Binder side chains at the methionine-rich helix of a YCII-related protein

The most distinctive residue of this site is a methionine near the start of a target helix, with two more methionines further along the same face. Its long, flexible, greasy side chain offers a binder a surface to pack on but little to hydrogen-bond with. The target is a YCII-related domain-containing protein from Actinomycetes, and the binder is an 83-residue minibinder. Structures and changes in binding alike come from a computational model scoring predicted interfaces; nothing here is measured.

Target sequence: MQFIMWSSHSPESEAGTPPSPELMADMAEFMNEVAQAGILVTAGGCPPSSQVVRITSEGGKITHTDGPFTETKELIGGFAIVDVKSMEEAVEWSTRFFKVGGGDGYGYVSPLFTGAGD

Starting binder sequence: SKFASHRAMYKMYNGLFKYIAGWIKKNGDPDNPEIQAKLKLLQQLIAKFKKLLDKNDEKLLPEIKKTHKQMMKTYAEIYDLMQ

The methionine is M24 of the target, followed by M27 and M31. A proline-rich loop (G16 to S20) precedes this helix, and a second loop (G38 to L40) follows it. In the starting model, the binder's helix 1 runs along these surfaces: S5 and M9 pack on M31, Y13 and L16 on M24, and W23 on P18. Helix 3 adds M72, Y75, A76 and Y79 around A25 and P21. This design is the first baseline.

The first mutant carries H6F, on helix 1. In the baseline, H6 makes only slight contact with the target's N32. Predicted affinity is essentially unchanged, and the baseline stays. F6 touches N32 just as lightly, so the swap of rings probably has little to act on.

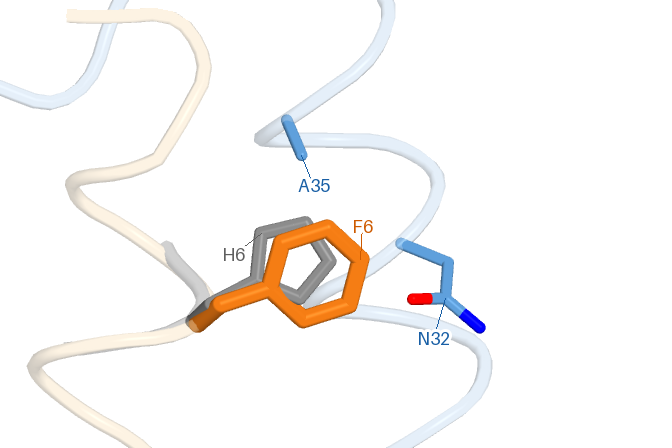
Close-up of H6F, with the old side chain gray, the new one orange, and target residues N32 and A35 blue. In every panel, a dashed line is a polar contact in that particular model; the description keeps to bonds found in a majority of the models.

The next mutant combines S5I on helix 1 with Y79L on helix 3. S5 packs on M31, while Y79 packs on S20 and P21. Predicted affinity decreases, and the baseline is kept. I5 gains contact with A28 and N32, and L79 exchanges S20 for P18, but A4 loses L40 and M82 loses P18. Those losses may outweigh the added greasy surface; the two replacements cannot be separated.

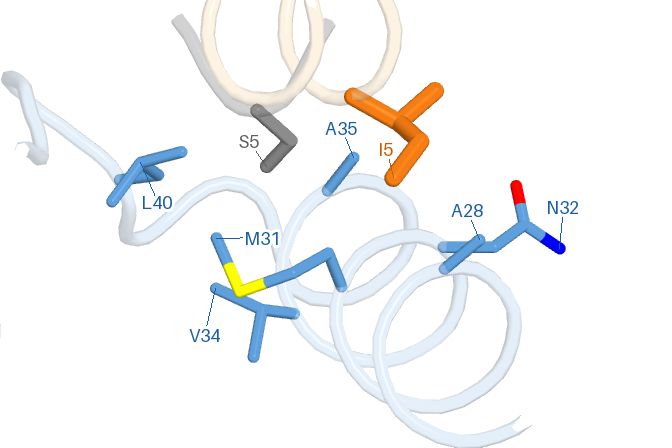
Close-up of S5I, with the old side chain gray, the new one orange, and target residues A28, M31, N32, V34, A35 and L40 blue.

M12E/Y13V changes two neighbours on helix 1, where M12 packs on M27 and Y13 on M24. The pair is predicted to be damaging and is not carried forward. E12 and V13 keep only glancing contact with the methionines. A likely reason is that a charged side chain and a small one both suit this greasy surface poorly, though the share of each is unknown.

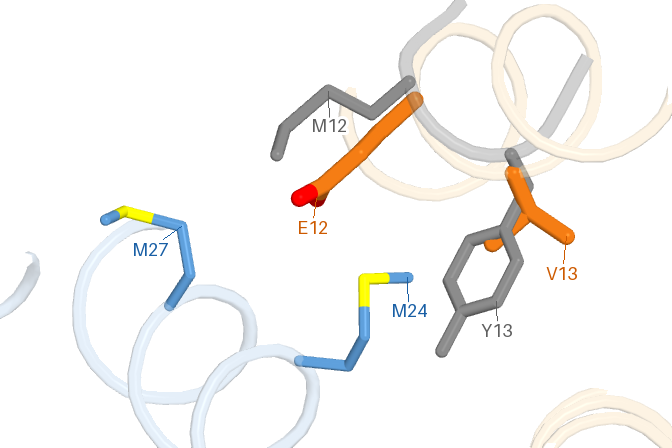
Close-up of M12E and Y13V, with the old side chains gray, the new ones orange, and target residues M24 and M27 blue.

M9Y replaces a helix 1 methionine that packs on A28 and M31. It is predicted to be tolerated, with no clear change, so the baseline stands. Y9 hydrogen-bonds to the backbone of A28 and still packs on that residue, but the M31 contact goes, as do those of A4 with L40 and S5 with M31. The new polar contact perhaps offsets the lost packing.

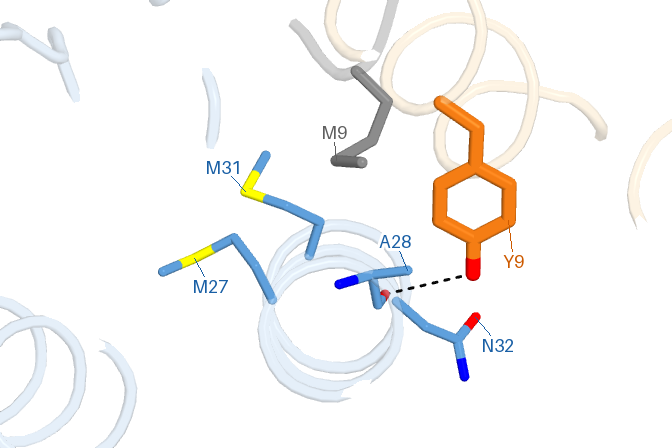
Close-up of M9Y, with the old side chain gray, the new one orange, and target residues M27, A28, M31 and N32 blue.

S5N/L16I alters two helix 1 positions: S5 packs on M31, and L16 on P19 and M24. The result is a predicted gain, and this mutant becomes the new baseline. N5 now reaches N32 and A35 as well as M31, whereas I16 keeps the contacts of L16. The longer, polar asparagine may suit the neighbourhood of N32, but the replacements are not tested apart.

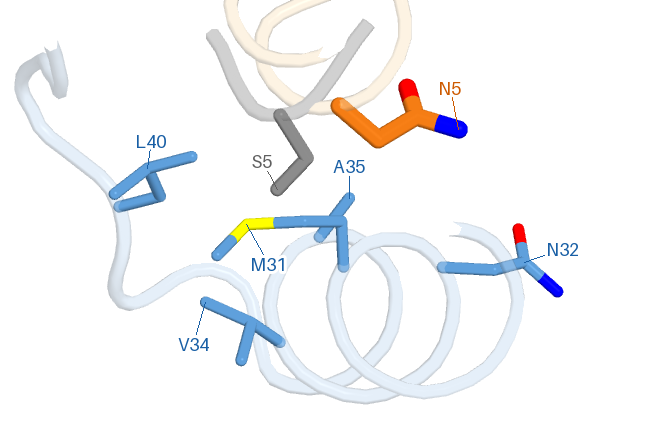
Close-up of S5N, with the old side chain gray, the new one orange, and target residues M31, N32, V34, A35 and L40 blue.

Y13F removes only a hydroxyl from the residue that packs on M24. Predicted affinity is lower, and the baseline does not change. F13 still packs on M24, so its own contact does not explain the result. Elsewhere, M9 loses M27 and W23 loses T17, which may contribute.

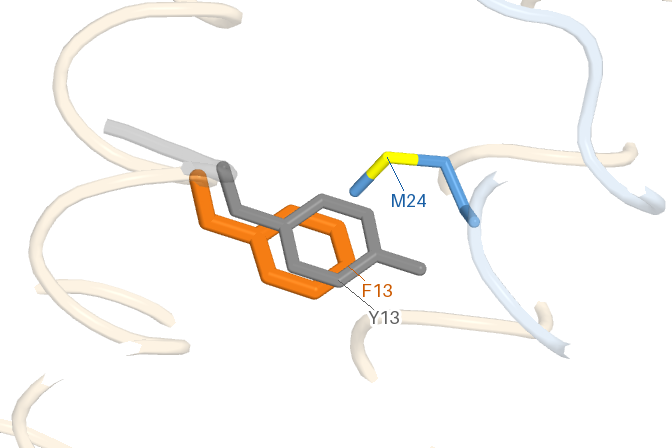
Close-up of Y13F, with the old side chain gray, the new one orange, and target residue M24 blue.

At the same position, Y13M exchanges the ring that packs on M24 for a flexible thioether chain. This brings a large predicted loss, and the mutant is set aside. M13 still packs on M24, but N5 loses M31, M9 loses M27, and K11 loses its hydrogen bond to the backbone of A43. The absence of an aromatic ring is a plausible cause.

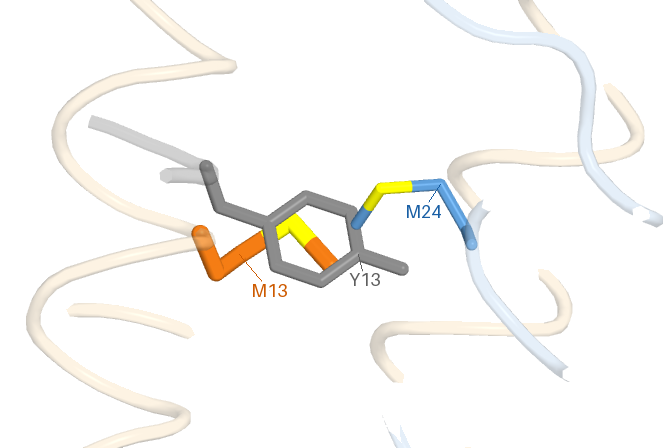
Close-up of Y13M, with the old side chain gray, the new one orange, and target residue M24 blue.

Y13F/G22A/N32D joins the phenylalanine replacement to two others, at binder positions with no steady target contact. Y13 itself packs on M24. The combination is predicted to be damaging, and the baseline remains. F13 keeps M24, and A22 and D32 still make no steady contact; M9 loses M27, while Y19 and W23 lose loop contacts. Y13F alone also lowers predicted affinity, so it may account for much of this loss.

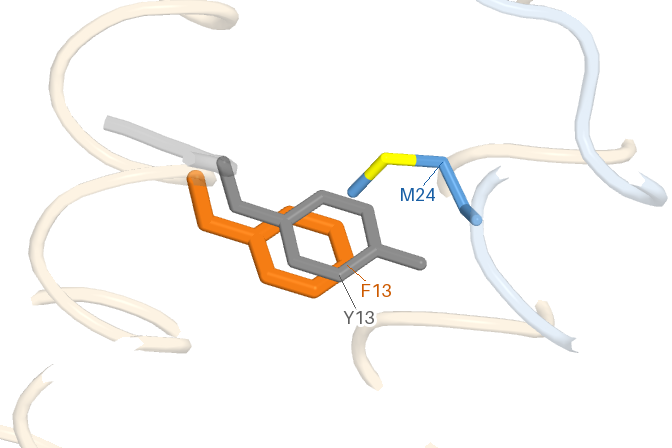
Close-up of Y13F from the triple mutant, with the old side chain gray, the new one orange, and target residue M24 blue.

H68F lies on helix 3, where H68 only grazes A28. Predicted affinity increases, and the mutant becomes the baseline. F68 packs on A28, as expected if a less polar ring suits an alanine surface better. The binder also settles differently on the target: N5 leaves M31 for G38 and hydrogen-bonds to the backbones of I39 and L40. The gain may therefore owe something to the new placement.

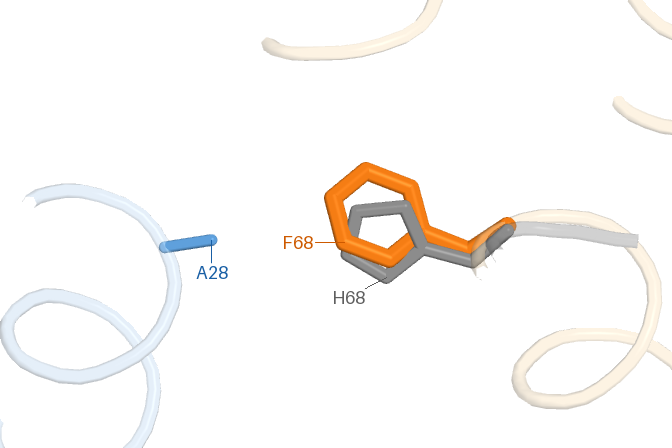
Close-up of H68F, with the old side chain gray, the new one orange, and target residue A28 blue.

I20A trims a helix 1 side chain that packs on P18 and M24. The change is predicted to be neutral, and the baseline is retained. A20 keeps P18 but gives up M24. Y13 gains a hydrogen bond to the backbone of M24 while losing M31, and H6 loses its hydrogen bond to N32. Losing bulk here seems affordable.

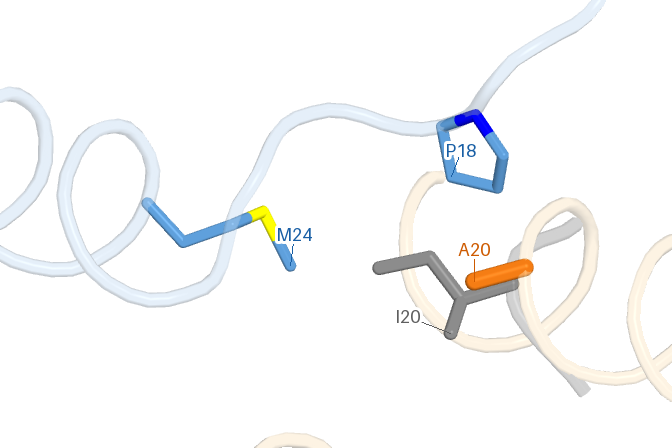
Close-up of I20A, with the old side chain gray, the new one orange, and target residues P18 and M24 blue.

H6F/Y13F/N32H starts from a baseline in which H6 hydrogen-bonds to N32 and Q36 and packs on A35 and Q36. Y13 packs on M24, A28 and M31 and hydrogen-bonds to the backbone of A28; the binder's N32 has no steady contact. Predicted affinity decreases, and the baseline is unaltered. F6 loses all steady contact, F13 keeps only M24, and H32 contributes none. The binder's placement shifts, and N5 loses its contacts with the G38 to L40 loop. Phenylalanine cannot replace the lost side-chain hydrogen bonds, one possible reason for the decrease.

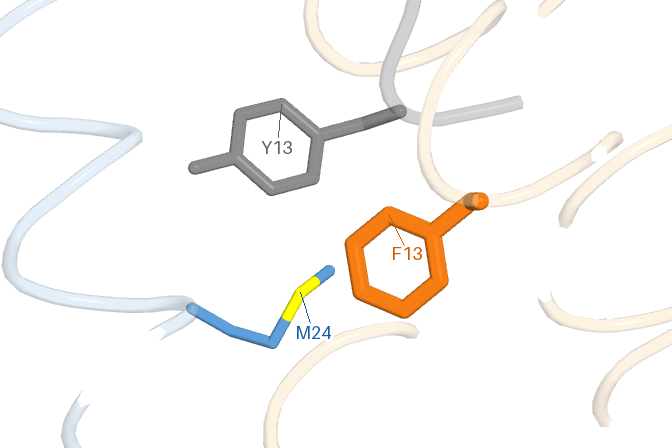
Close-up of Y13F from the triple mutant, with the old binder laid onto the new pose, its side chain gray, the new one orange, and target residue M24 blue.

H6F is now tried alone, against the same hydrogen bonds to N32 and Q36 and packing on A35 and Q36. It is predicted to be strongly damaging, and the baseline stays in place. F6 finds no steady contact, and N5 again loses the G38 to L40 loop, although M9 regains A28. The ring seems unable to make up for the lost polar contacts in this setting.

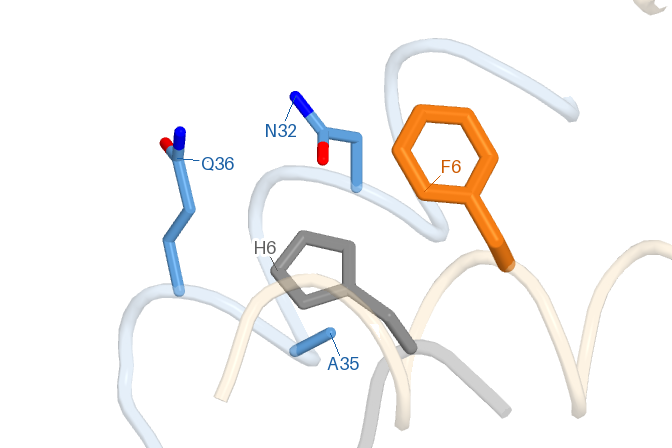
Close-up of H6F, with the old side chain gray, the new one orange, and target residues N32, A35 and Q36 blue.

H6F/Y13F/I20A brings together three helix 1 replacements. H6 and Y13 have the contacts just described, and I20 packs on P18 and M24. A predicted gain follows, and this mutant becomes the baseline. F6 now packs on A35 and Q36, F13 on M24, M27, A28 and M31, and A20 on P18, while N5 keeps its loop contacts. The two phenylalanines probably benefit from greasy packing in this arrangement, but the gain belongs to the combination.

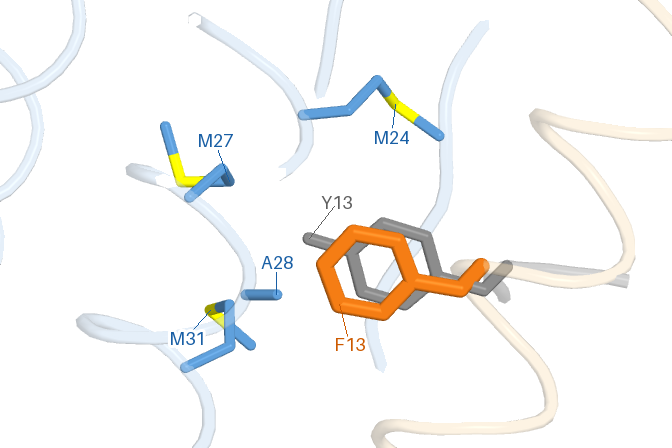
Close-up of Y13F from the triple mutant, with the old side chain gray, the new one orange, and target residues M24, M27, A28 and M31 blue.

F68R returns to helix 3, replacing the ring that packs on A28. Predicted affinity is lower, and the baseline holds. R68 barely meets A28, and Y75 loses M24. A charged side chain probably gains little beside an alanine.

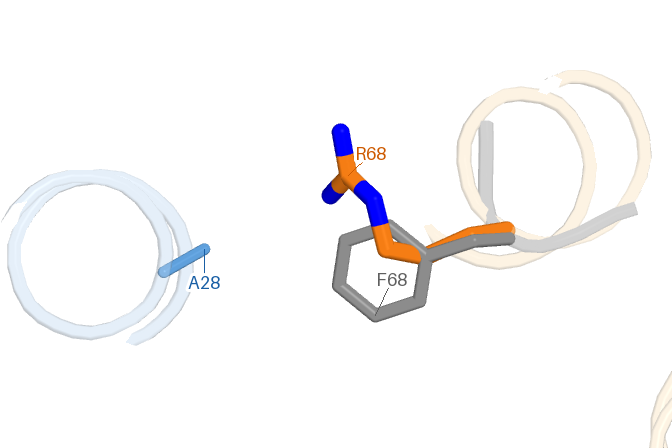
Close-up of F68R, with the old side chain gray, the new one orange, and target residue A28 blue.

N5S/K50E pairs a contact residue with one on helix 2 that has no steady target contact. N5 packs on A35, G38 and L40 and hydrogen-bonds to the backbones of I39 and L40. The pair is predicted to be tolerated, with little change, and is not adopted. S5 keeps all these contacts and adds a hydrogen bond to the backbone of G38; E50 touches nothing steadily. A small polar side chain appears sufficient at position 5.

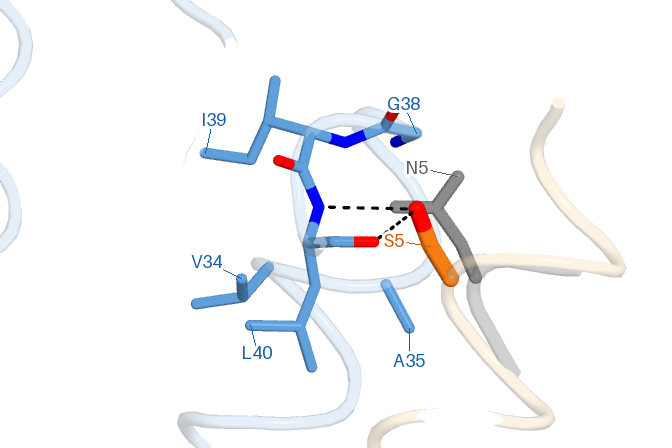
Close-up of N5S, with the old side chain gray, the new one orange, and target residues V34, A35, G38, I39 and L40 blue.

A76W puts a large ring on helix 3 where A76 packs on P21. Predicted affinity hardly moves, and the baseline stays. W76 keeps P21 and adds E22, so the extra bulk apparently fits without bringing a clear benefit.

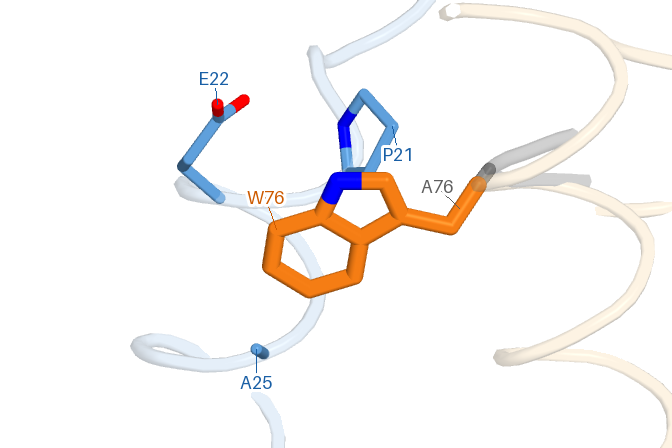
Close-up of A76W, with the old side chain gray, the new one orange, and target residues P21, E22 and A25 blue.

W23Q changes a helix 1 residue that packs on T17 and P18 and hydrogen-bonds to the backbone of G16. The replacement is predicted to be neutral, and the baseline is not replaced. Q23 keeps the hydrogen bond but loses the packing, and Y19 loses its own hydrogen bond to G16, while Y75 gains P19. The retained polar contact may partly compensate for the missing ring.

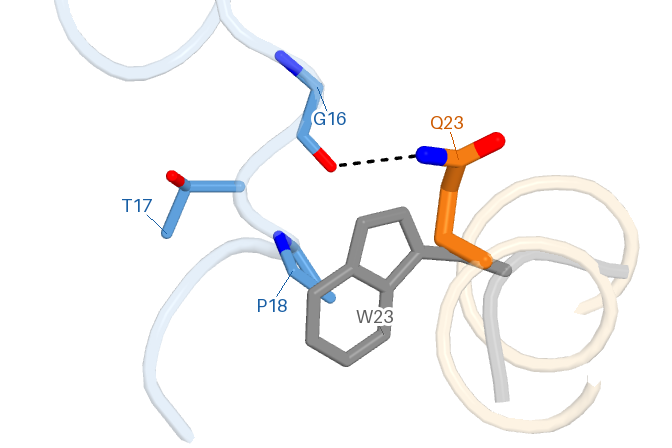
Close-up of W23Q, with the old side chain gray, the new one orange, and target residues G16, T17 and P18 blue.

The overall best design is therefore the H6F/Y13F/I20A mutant, which also carries S5N, L16I and H68F. Its predicted affinity is much higher than that of the starting design.

Final binder sequence: SKFANFRAMYKMFNGIFKYAAGWIKKNGDPDNPEIQAKLKLLQQLIAKFKKLLDKNDEKLLPEIKKTFKQMMKTYAEIYDLMQ

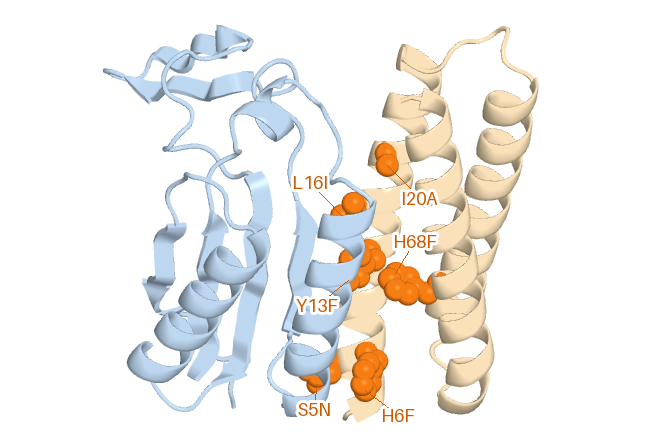
The whole final complex, with the target pale blue, the binder pale orange, and the side chains that differ from the start shown as orange spheres.

For this target, the predictions favor a greasy, partly aromatic helix 1 along M24, M27, A28 and M31. Position 13 is the most sensitive: an aromatic ring is favored, methionine is strongly disfavored, and valine fares poorly alongside M12E. Phenylalanine there does well only together with H6F and I20A, so it is best treated as dependent on its surroundings. The same caution applies to position 6, where phenylalanine ranges from neutral to strongly unfavorable before succeeding in that combination.

Position 5 favors a small polar residue, asparagine or serine, that can hydrogen-bond to the I39 and L40 backbone; isoleucine appears only in a weaker pair. Position 68 favors phenylalanine over histidine or arginine against A28. Position 16 accepts leucine or isoleucine against P19 and M24, and position 9 accepts methionine or tyrosine. Near the proline-rich loop, alanine suffices at position 20, glutamine can stand in for tryptophan at 23, and position 76 takes either alanine or tryptophan. Y19, M72 and Y75 also contact the target in the final model, but no replacement tests them. What the predictions advise against is charge facing A28 and, less certainly, the methionines, and any exchange of the ring at position 13 for a flexible chain.